# Minibinder designs against the Zooshikella carbon storage regulator

The target is the carbon storage regulator from Zooshikella, or possibly one domain of it.

Target sequence: MLELIVGVNKSVVIGHDVVITYIGCKLINSRKSFTFHASKNGNFYDLFSVRYGERQALFGVTMFVVRKTKSDIVCWQNATGQISIGFDAPKNIEINREEIYTKKYGKKVA

Starting binder: SERLQARNDVQMYHNAVKARAKQAERVIRNKEYSRRKRRRARRKLRQLRRIMRRMERHLRRIKRHGYRNMPDEELREIQALVEEAMEALKQ

Structure prediction before any mutation:
Amino acid sequence: MLELIVGVNKSVVIGHDVVITYIGCKLINSRKSFTFHASKNGNFYDLFSVRYGERQALFGVTMFVVRKTKSDIVCWQNATGQISIGFDAPKNIEINREEIYTKKYGKKVA
Amino acid sequence: SERLQARNDVQMYHNAVKARAKQAERVIRNKEYSRRKRRRARRKLRQLRRIMRRMERHLRRIKRHGYRNMPDEELREIQALVEEAMEALKQ
Repeated sequence: MLELIVGVNKSVVIGHDVVITYIGCKLINSRKSFTFHASKNGNFYDLFSVRYGERQALFGVTMFVVRKTKSDIVCWQNATGQISIGFDAPKNIEINREEIYTKKYGKKVA
Repeated sequence: SERLQARNDVQMYHNAVKARAKQAERVIRNKEYSRRKRRRARRKLRQLRRIMRRMERHLRRIKRHGYRNMPDEELREIQALVEEAMEALKQ
């Protein structure tokens, strides 16, 4: 499992052509719902939401929002703040923050 | 509260439209994509920027006056704009 702290409007690249961007958090039925934008090969793929305990399958990778109980990370969590995203991925699928991907590969994010 | 929901929606979909605009910018910059695909991305970027400017105006007014003081006309405008943004995001 890989865990990344991601702020609003920050992106994570899965492999070489999938870009996931954290959009924000809102309450739906008194539960936090975390919304993400996904693209593949430069095309819109999905605009989806997950709640704590939910798992989203994306192109052979599973992502979820990590609940930090008794953690400082949870304490700063607000509608525009940072969240912790967990990824379960096969070893052959790289997952990089967008800025790291750009450093490694230049401007090949599709 | 309907006004609270509208404030939250316009902020969230402004973030989503911005993300989609960044995607379009990446396509425009990547010369490995065909000229046709890059032209579509430029058209999409213009559409998204128009939506973003309208959302930013509402966000500034909400910040200045508070969402509780939102006129009924502005509430309807925001709801329609959010629906326009949702449709633009699915293309």

All structures and outcomes here are computed by a prediction model rather than measured, and real binding may differ.

Design 1. When M12→E and K37→A are modeled, the complex is greatly destabilized. In the starting binder, M12 on helix 1 rests against target I23, K26 and T35, and K37 on helix 2 hydrogen-bonds to target N43. The variant cannot be placed reliably on the target. A charge in a largely nonpolar contact is a plausible cause, though the lost hydrogen bond may also matter.

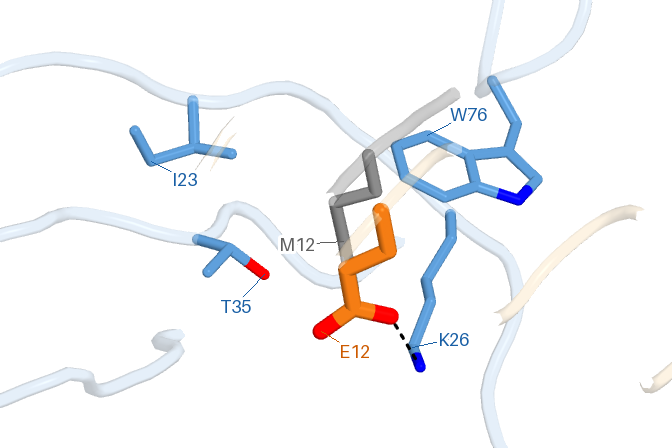
M12→E near target I23, K26, T35 and W76, with the old side chain gray, the new one orange and target residues blue. Each close-up shows one of several predicted models, with close polar atoms joined by dashes; some don't hold up in repeat predictions, and the text doesn't count them.

Design 2. For Y13→V, R20→L and Q23→M, the predicted verdict is strongly detrimental. On helix 1 of the incumbent, Y13 leans on target L47 and R20 grazes H37 and F44. Binder Q23 lies against target S39, G42 and N43, hydrogen-bonding to the G42 backbone. The variant has no dependable binding mode, so the contacts cannot show which edit is responsible.

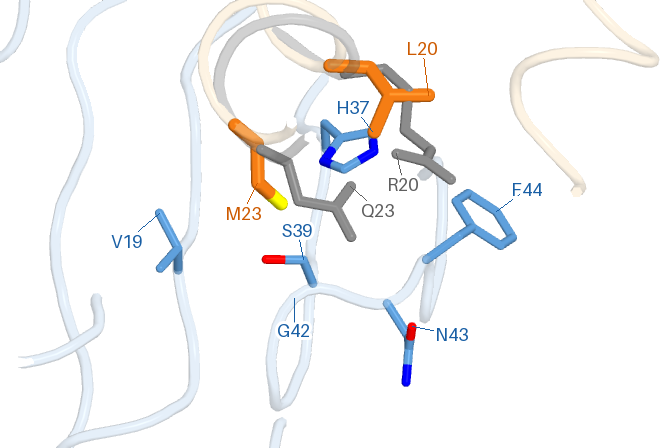
Q23→M and R20→L near target H37, S39, G42, N43 and F44.

Design 3. R26→Q with K37→S seems to diminish predicted affinity. Binder R26 forms a salt bridge with target E98 and touches V109, whereas the neutral glutamine meets K108. Serine, much shorter than lysine, loses the hydrogen bond to target N43. The binder also shifts, pulling its A19 off target T21 and H37 and its Q23 off S39, which may account for part of the loss.

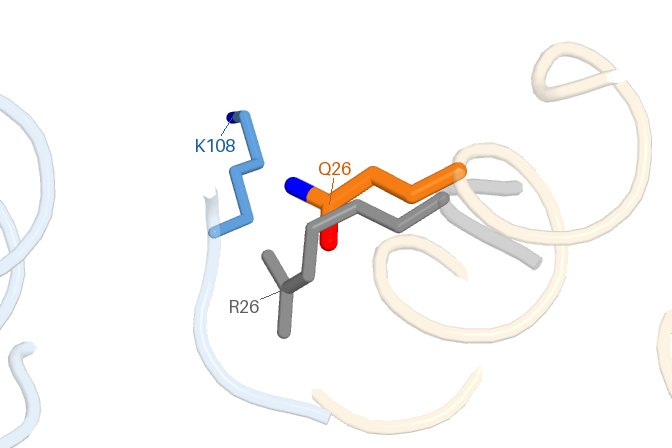
R26→Q beside target K108, with the old binder laid onto the new pose.

Design 4. Modeling D9→N, A19→L and K22→R leaves the complex much less stable, with no reliable placement. In the incumbent, D9 forms a salt bridge with target K26, A19 sits against T21 and H37, and K22 brushes N9, S11 and E98. Asparagine cannot supply the charge for that bridge, and leucine probably crowds the space that alanine fits.

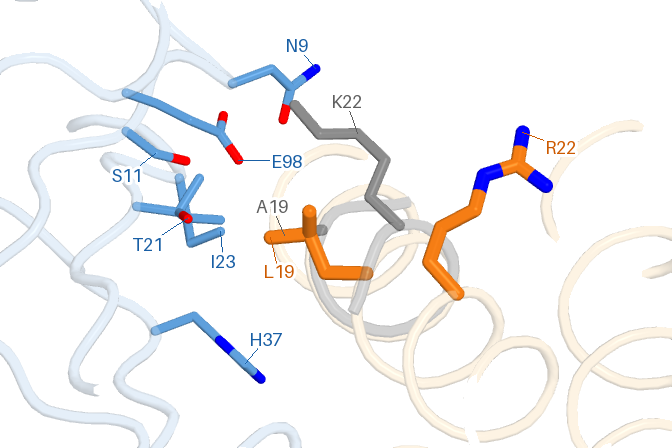
A19→L and K22→R near target N9, S11, T21, H37 and E98.

Design 5. The variant with A24→L, R26→N and Y33→F is predicted to be beneficial. Binder L24 just reaches target G42, and N26 trades the E98 salt bridge for contact with K108. In the binder's loop, F33 lacks the hydroxyl of tyrosine and no longer bonds to the target N41 backbone, but it lies against both N41 and A110.

The pose shifts, so binder R20 now hydrogen-bonds to the target G42 backbone and binder Q23 to S39, while binder N15 leaves target I23. The gain may come from this reseating, and no single edit can be credited. This design becomes the incumbent.

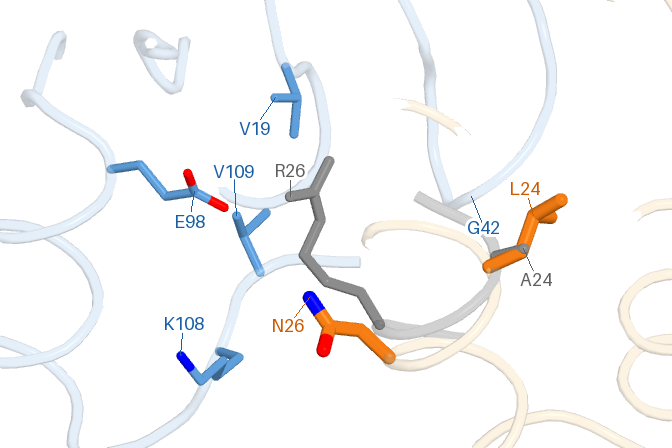
R26→N and A24→L near target G42, E98, K108 and V109.

Design 6. D9→L, Q23→L and F33→M appear to lower predicted affinity. Binder L9 loses the salt bridge to target K26, and L23 swaps the S39 hydrogen bond for nonpolar contact with V19. Binder M33 only skims target A110, where the ring covered both A110 and N41. Hydrogen bonds from binder R20 and K37 also disappear, and new contacts along helix 1 apparently fail to compensate.

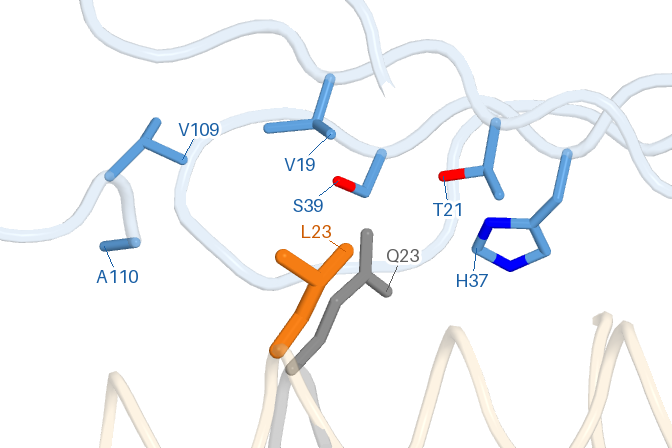
Q23→L near target V19, T21, H37 and S39.

Design 7. When M12→A and L89→M are modeled, the complex is sharply destabilized. Binder M12 spans target I23, G24 and K26, but alanine hardly reaches I23. On helix 3, L89 touches target H37 and bonds to it through the backbone, whereas M89 meets L47 instead. The uncovered patch at binder position 12 is the likelier problem, although the edits are not tested separately.

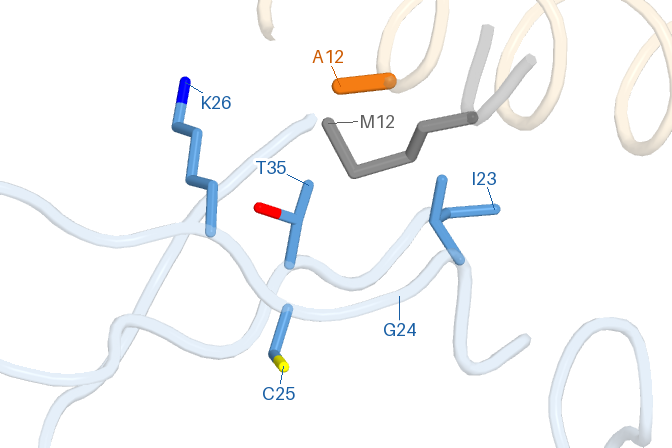
A close-up of M12→A with target I23, G24, C25, K26 and T35.

Design 8. The computed verdict on D9→G, Q11→M and K90→L is strongly detrimental, and the variant finds no trustworthy pose. In the incumbent, D9 pairs with target K26, Q11 has no lasting target contact, and K90 lies along F44 and L47. Glycine removes the salt bridge and tends to loosen a helix, while leucine may not reproduce the reach of lysine.

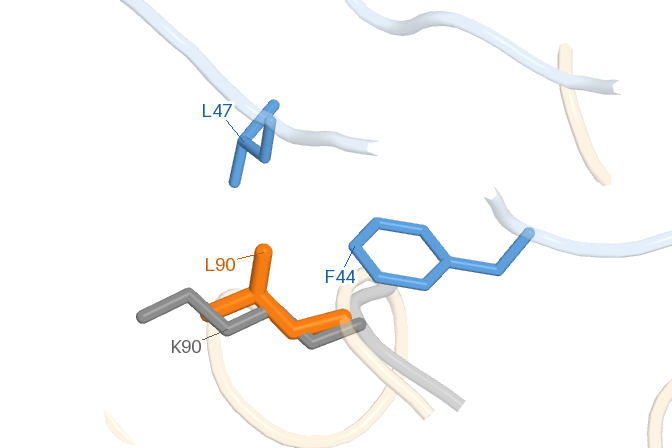
K90→L near target F44 and L47, with the variant laid onto the earlier design's pose.

Design 9. Q11→M with L89→P seems to enhance predicted affinity. Binder position 11 stays clear of the target, and P89 gives up H37 for a faint touch on F44. Elsewhere, binder M12 gains target C25, and binder N15 hydrogen-bonds to target N9 and the I23 backbone, while R20 and Q23 lose their hydrogen bonds. The edited residues' own contacts do not explain the gain, which may reflect how helix 1 settles. This design is the new incumbent.

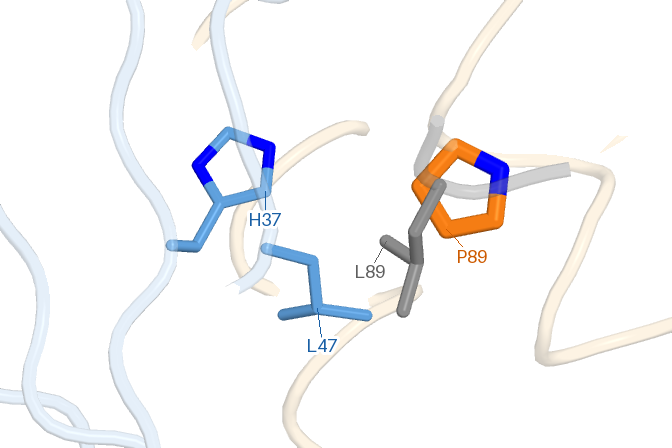
L89→P near target H37 and L47.

Design 10. With R20→F, M86→Q and P89→K modeled, the complex is destabilized. Binder F20 touches target H37 and F44, just as arginine does. On helix 3, Q86 loses a slight contact with target L47, and K89 gains F44 and L47. The cost may lie further away, since binder D9 loses its salt bridge to target K26, M12 leaves C25, and N15 loses packing with N9.

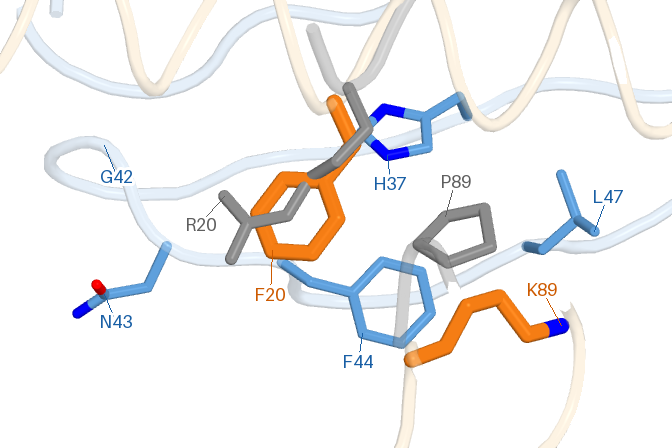
R20→F and P89→K near target H37, F44 and L47.

Design 11. The R20→Q, L24→F variant comes out as beneficial in the prediction. Binder Q20 keeps the contact with target F44 and hydrogen-bonds to H37, against which arginine only rested. An amide suits a histidine partner because it can donate or accept a hydrogen bond. Binder F24 only grazes target G42, while binder N8 gains a bond to the C25 backbone and Q23 gains H37 and N43. Glutamine plausibly contributes, though it is not isolated, and both edits enter the incumbent.

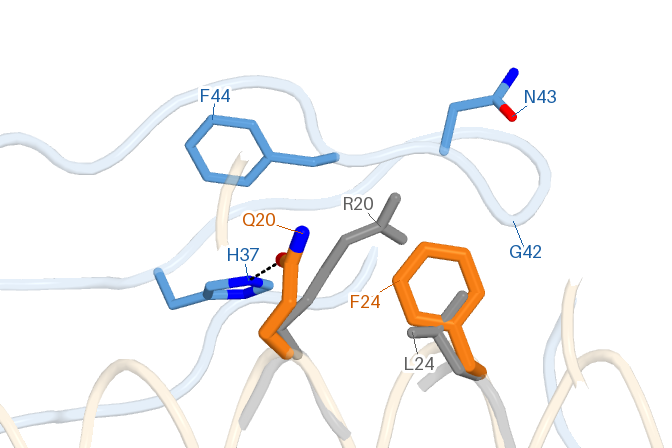
R20→Q and L24→F near target H37, G42, N43 and F44.

Design 12. A16→E and A19→S seem to cut predicted affinity severely, leaving no well-defined complex. The two alanines face the target from successive turns of helix 1, with A16 against L47 and A19 against T21 and H37. Burying a carboxylate or a hydroxyl there would cost contact with water, so these sites probably prefer nonpolar side chains.

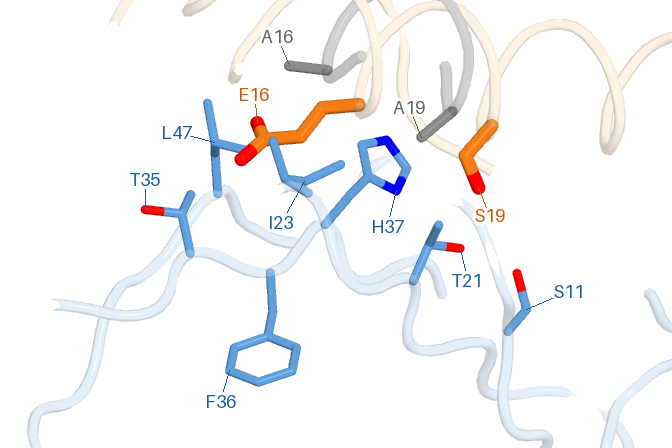
A16→E and A19→S near target T21, I23, H37 and L47, with the variant laid onto the earlier design's pose.

Design 13. When M12→I, K18→M and Q23→I are modeled, the complex is essentially unaffected. Binder I12 covers target I23 through K26, as methionine does, and adds T35. Binder position 18 skims target N9 with either side chain. Binder I23 keeps target H37, S39, G42 and F44, but loses N43 and glutamine's hydrogen bonds to the G42 and F44 backbones. Those bonds thus look dispensable if the packing remains. The incumbent is unchanged.

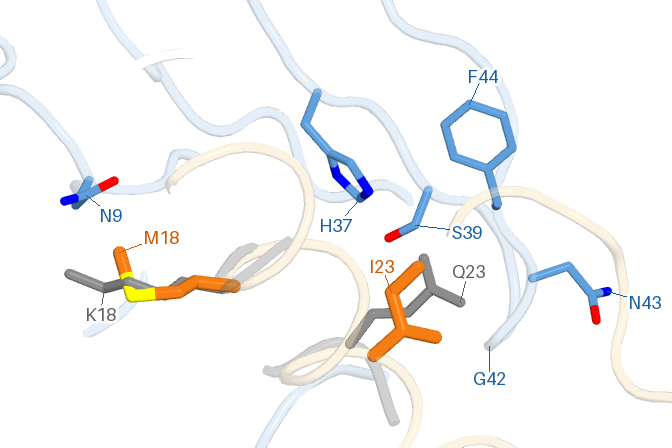
Q23→I and K18→M near target N9, H37, S39, G42 and F44.

Design 14. For M12→F with Q23→A, the modeled verdict is detrimental. Binder F12 reaches target T35 and W76 but leaves C25, and nearby binder L4 loses W76 and N8 its bond to the C25 backbone. Binder A23 retains only target G42 from glutamine's broad footprint. The ring may be too bulky, the alanine too small, or both.

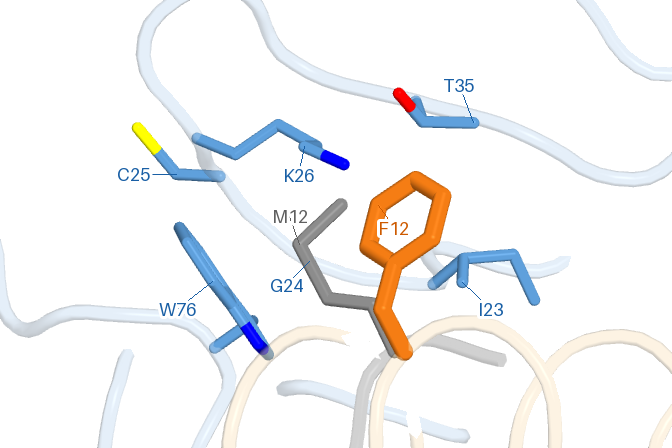
M12→F among target I23, G24, C25, K26, T35 and W76.

Design 15. A19→L with Q20→A appears to diminish predicted affinity greatly. Binder L19 keeps target H37 but loses T21, and A20 keeps F44 but cannot hydrogen-bond to H37. The binder shifts, bringing its Y13 onto target T35 and taking its L4 and N8 off W76. As in design 4, leucine may be too large for position 19, although the missing hydrogen bond could contribute.

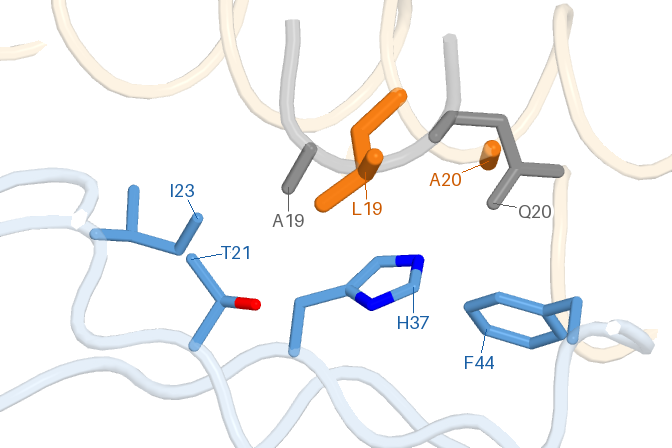
A19→L and Q20→A near target T21, I23, H37 and F44.

Design 16. Modeling Q20→D and F33→Y destabilizes the complex heavily, and its geometry becomes uncertain. In the incumbent, Q20 bonds to target H37 and touches F44, while F33 lies on N41, G42 and A110. Aspartate is shorter than glutamine and would put a charge beside the F44 ring. It is the stronger suspect, because the starting binder docks with tyrosine at position 33.

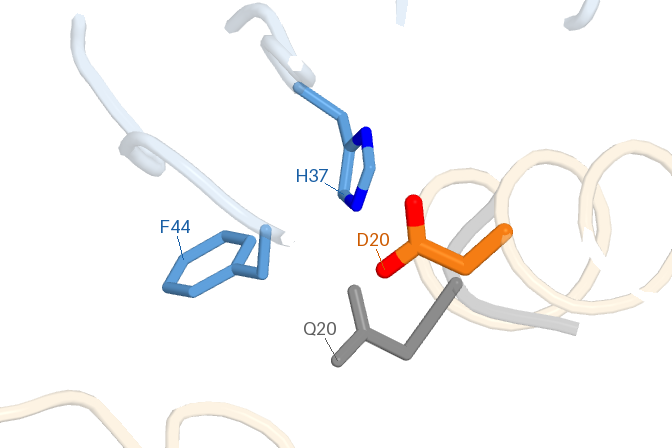
Q20→D near target H37 and F44, with the variant laid onto the earlier design's pose.

Design 17. The variant with M12→S, K22→Y and N26→Q is computed to be strongly detrimental, with no credible docking. Serine is too small and polar to replace methionine across target I23 through K26, and tyrosine cannot keep the salt bridge from binder K22 to target E98. Binder N26 only brushes target E98, K108 and V109. The result fits designs 1 and 7, which also remove the hydrophobic bulk at position 12.

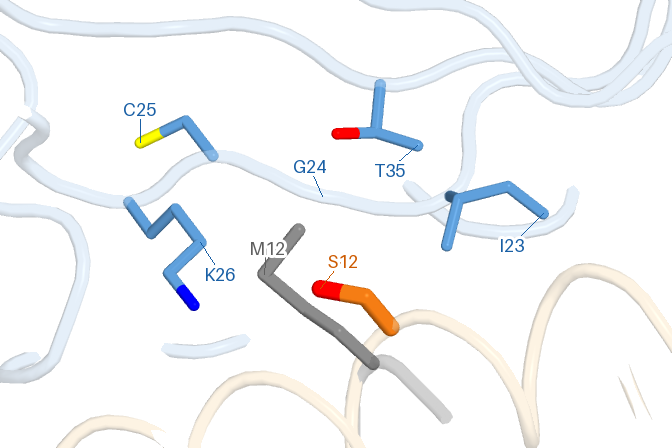
M12→S near target I23, G24, C25 and K26, with the variant laid onto the earlier design's pose.

Design 18. H14→Y, Q23→I and P89→L seem to raise predicted affinity. Binder position 14 has no persistent target contact either way. Binder I23 gives up glutamine's hydrogen bonds and sits against target V19, S39 and G42, while the restored L89 meets F44. Binder Y13 gains target L47, Q20 packs closer to H37 and N26 meets K108, although L4 and N8 leave W76. Broader nonpolar contact may explain the gain, but Q23→I also appears in the neutral design 13 and cannot be credited alone. This design becomes the incumbent.

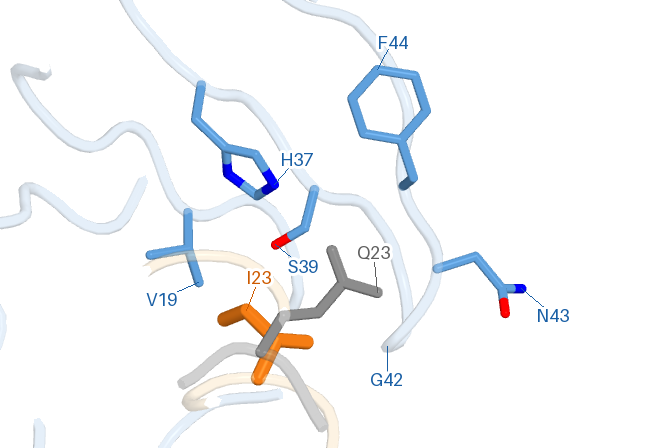
Q23→I near target V19, H37, S39, G42 and F44.

Design 19. When A16→V and K22→R are modeled, the stability of the complex is about the same. Binder V16 keeps target L47 and adds I23, and R22 keeps the E98 salt bridge and adds a hydrogen bond to S11. Meanwhile binder M12 comes away from target I23, G24 and T35, which may cancel those gains. The incumbent stays.

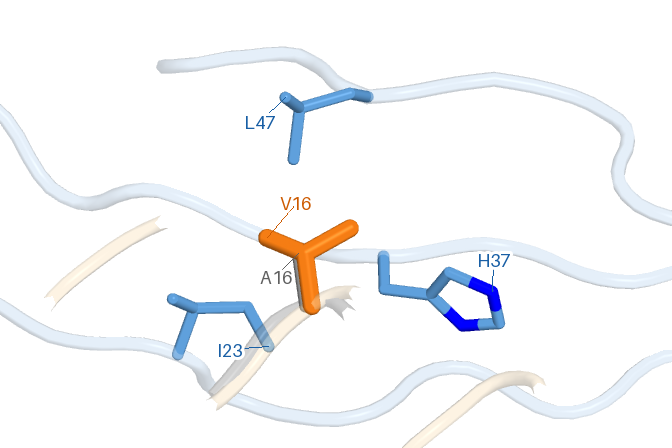
A16→V near target I23, H37 and L47.

The best overall is design 18, which is predicted to bind far better than the starting binder and has a confidently modeled interface. It carries Q11→M, H14→Y, R20→Q, Q23→I, A24→F, R26→N and Y33→F, with position 89 back at leucine.

Final binder: SERLQARNDVMMYYNAVKAQAKIFENVIRNKEFSRRKRRRARRKLRQLRRIMRRMERHLRRIKRHGYRNMPDEELREIQALVEEAMEALKQ

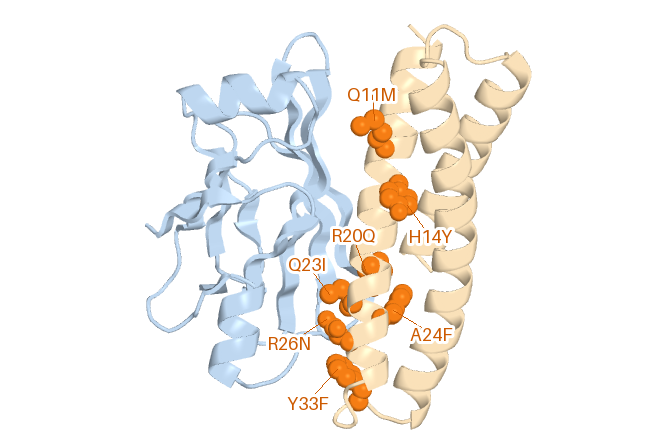
The whole final complex, with the target pale blue, the binder pale orange and side chains that differ from the start as orange spheres.

The predictions favor a binder that lays helix 1 across the target's strands, though every inference about a single position comes from combined edits. Binder position 12 calls for a sizable aliphatic side chain, methionine or isoleucine, over target I23, G24 and T35. Position 16 suits alanine or valine against target L47, which binder Y13 also touches, and position 19 suits alanine against T21 and H37. Position 23 accepts glutamine or isoleucine beside target S39 and G42.

The favored polar contacts run from binder D9 to target K26, from N15 to the target I23 backbone, from Q20 to H37, and from lysine or arginine at 22 to E98. Further along, the best design sets N26 against target K108 and V109, V27 against G42, and F33 against N41 and A110. Its E32 pairs with target K107, K37 bonds to the N41 backbone, and L89 meets F44.

The predictions disfavor designs that remove the charge at binder position 9, put a small or polar residue at 12, add a charge at 16, or enlarge 19 or make it polar. They also disfavor the aspartate, alanine, leucine and phenylalanine variants at 20, and edits whose new contacts come at the expense of the seating of helix 1.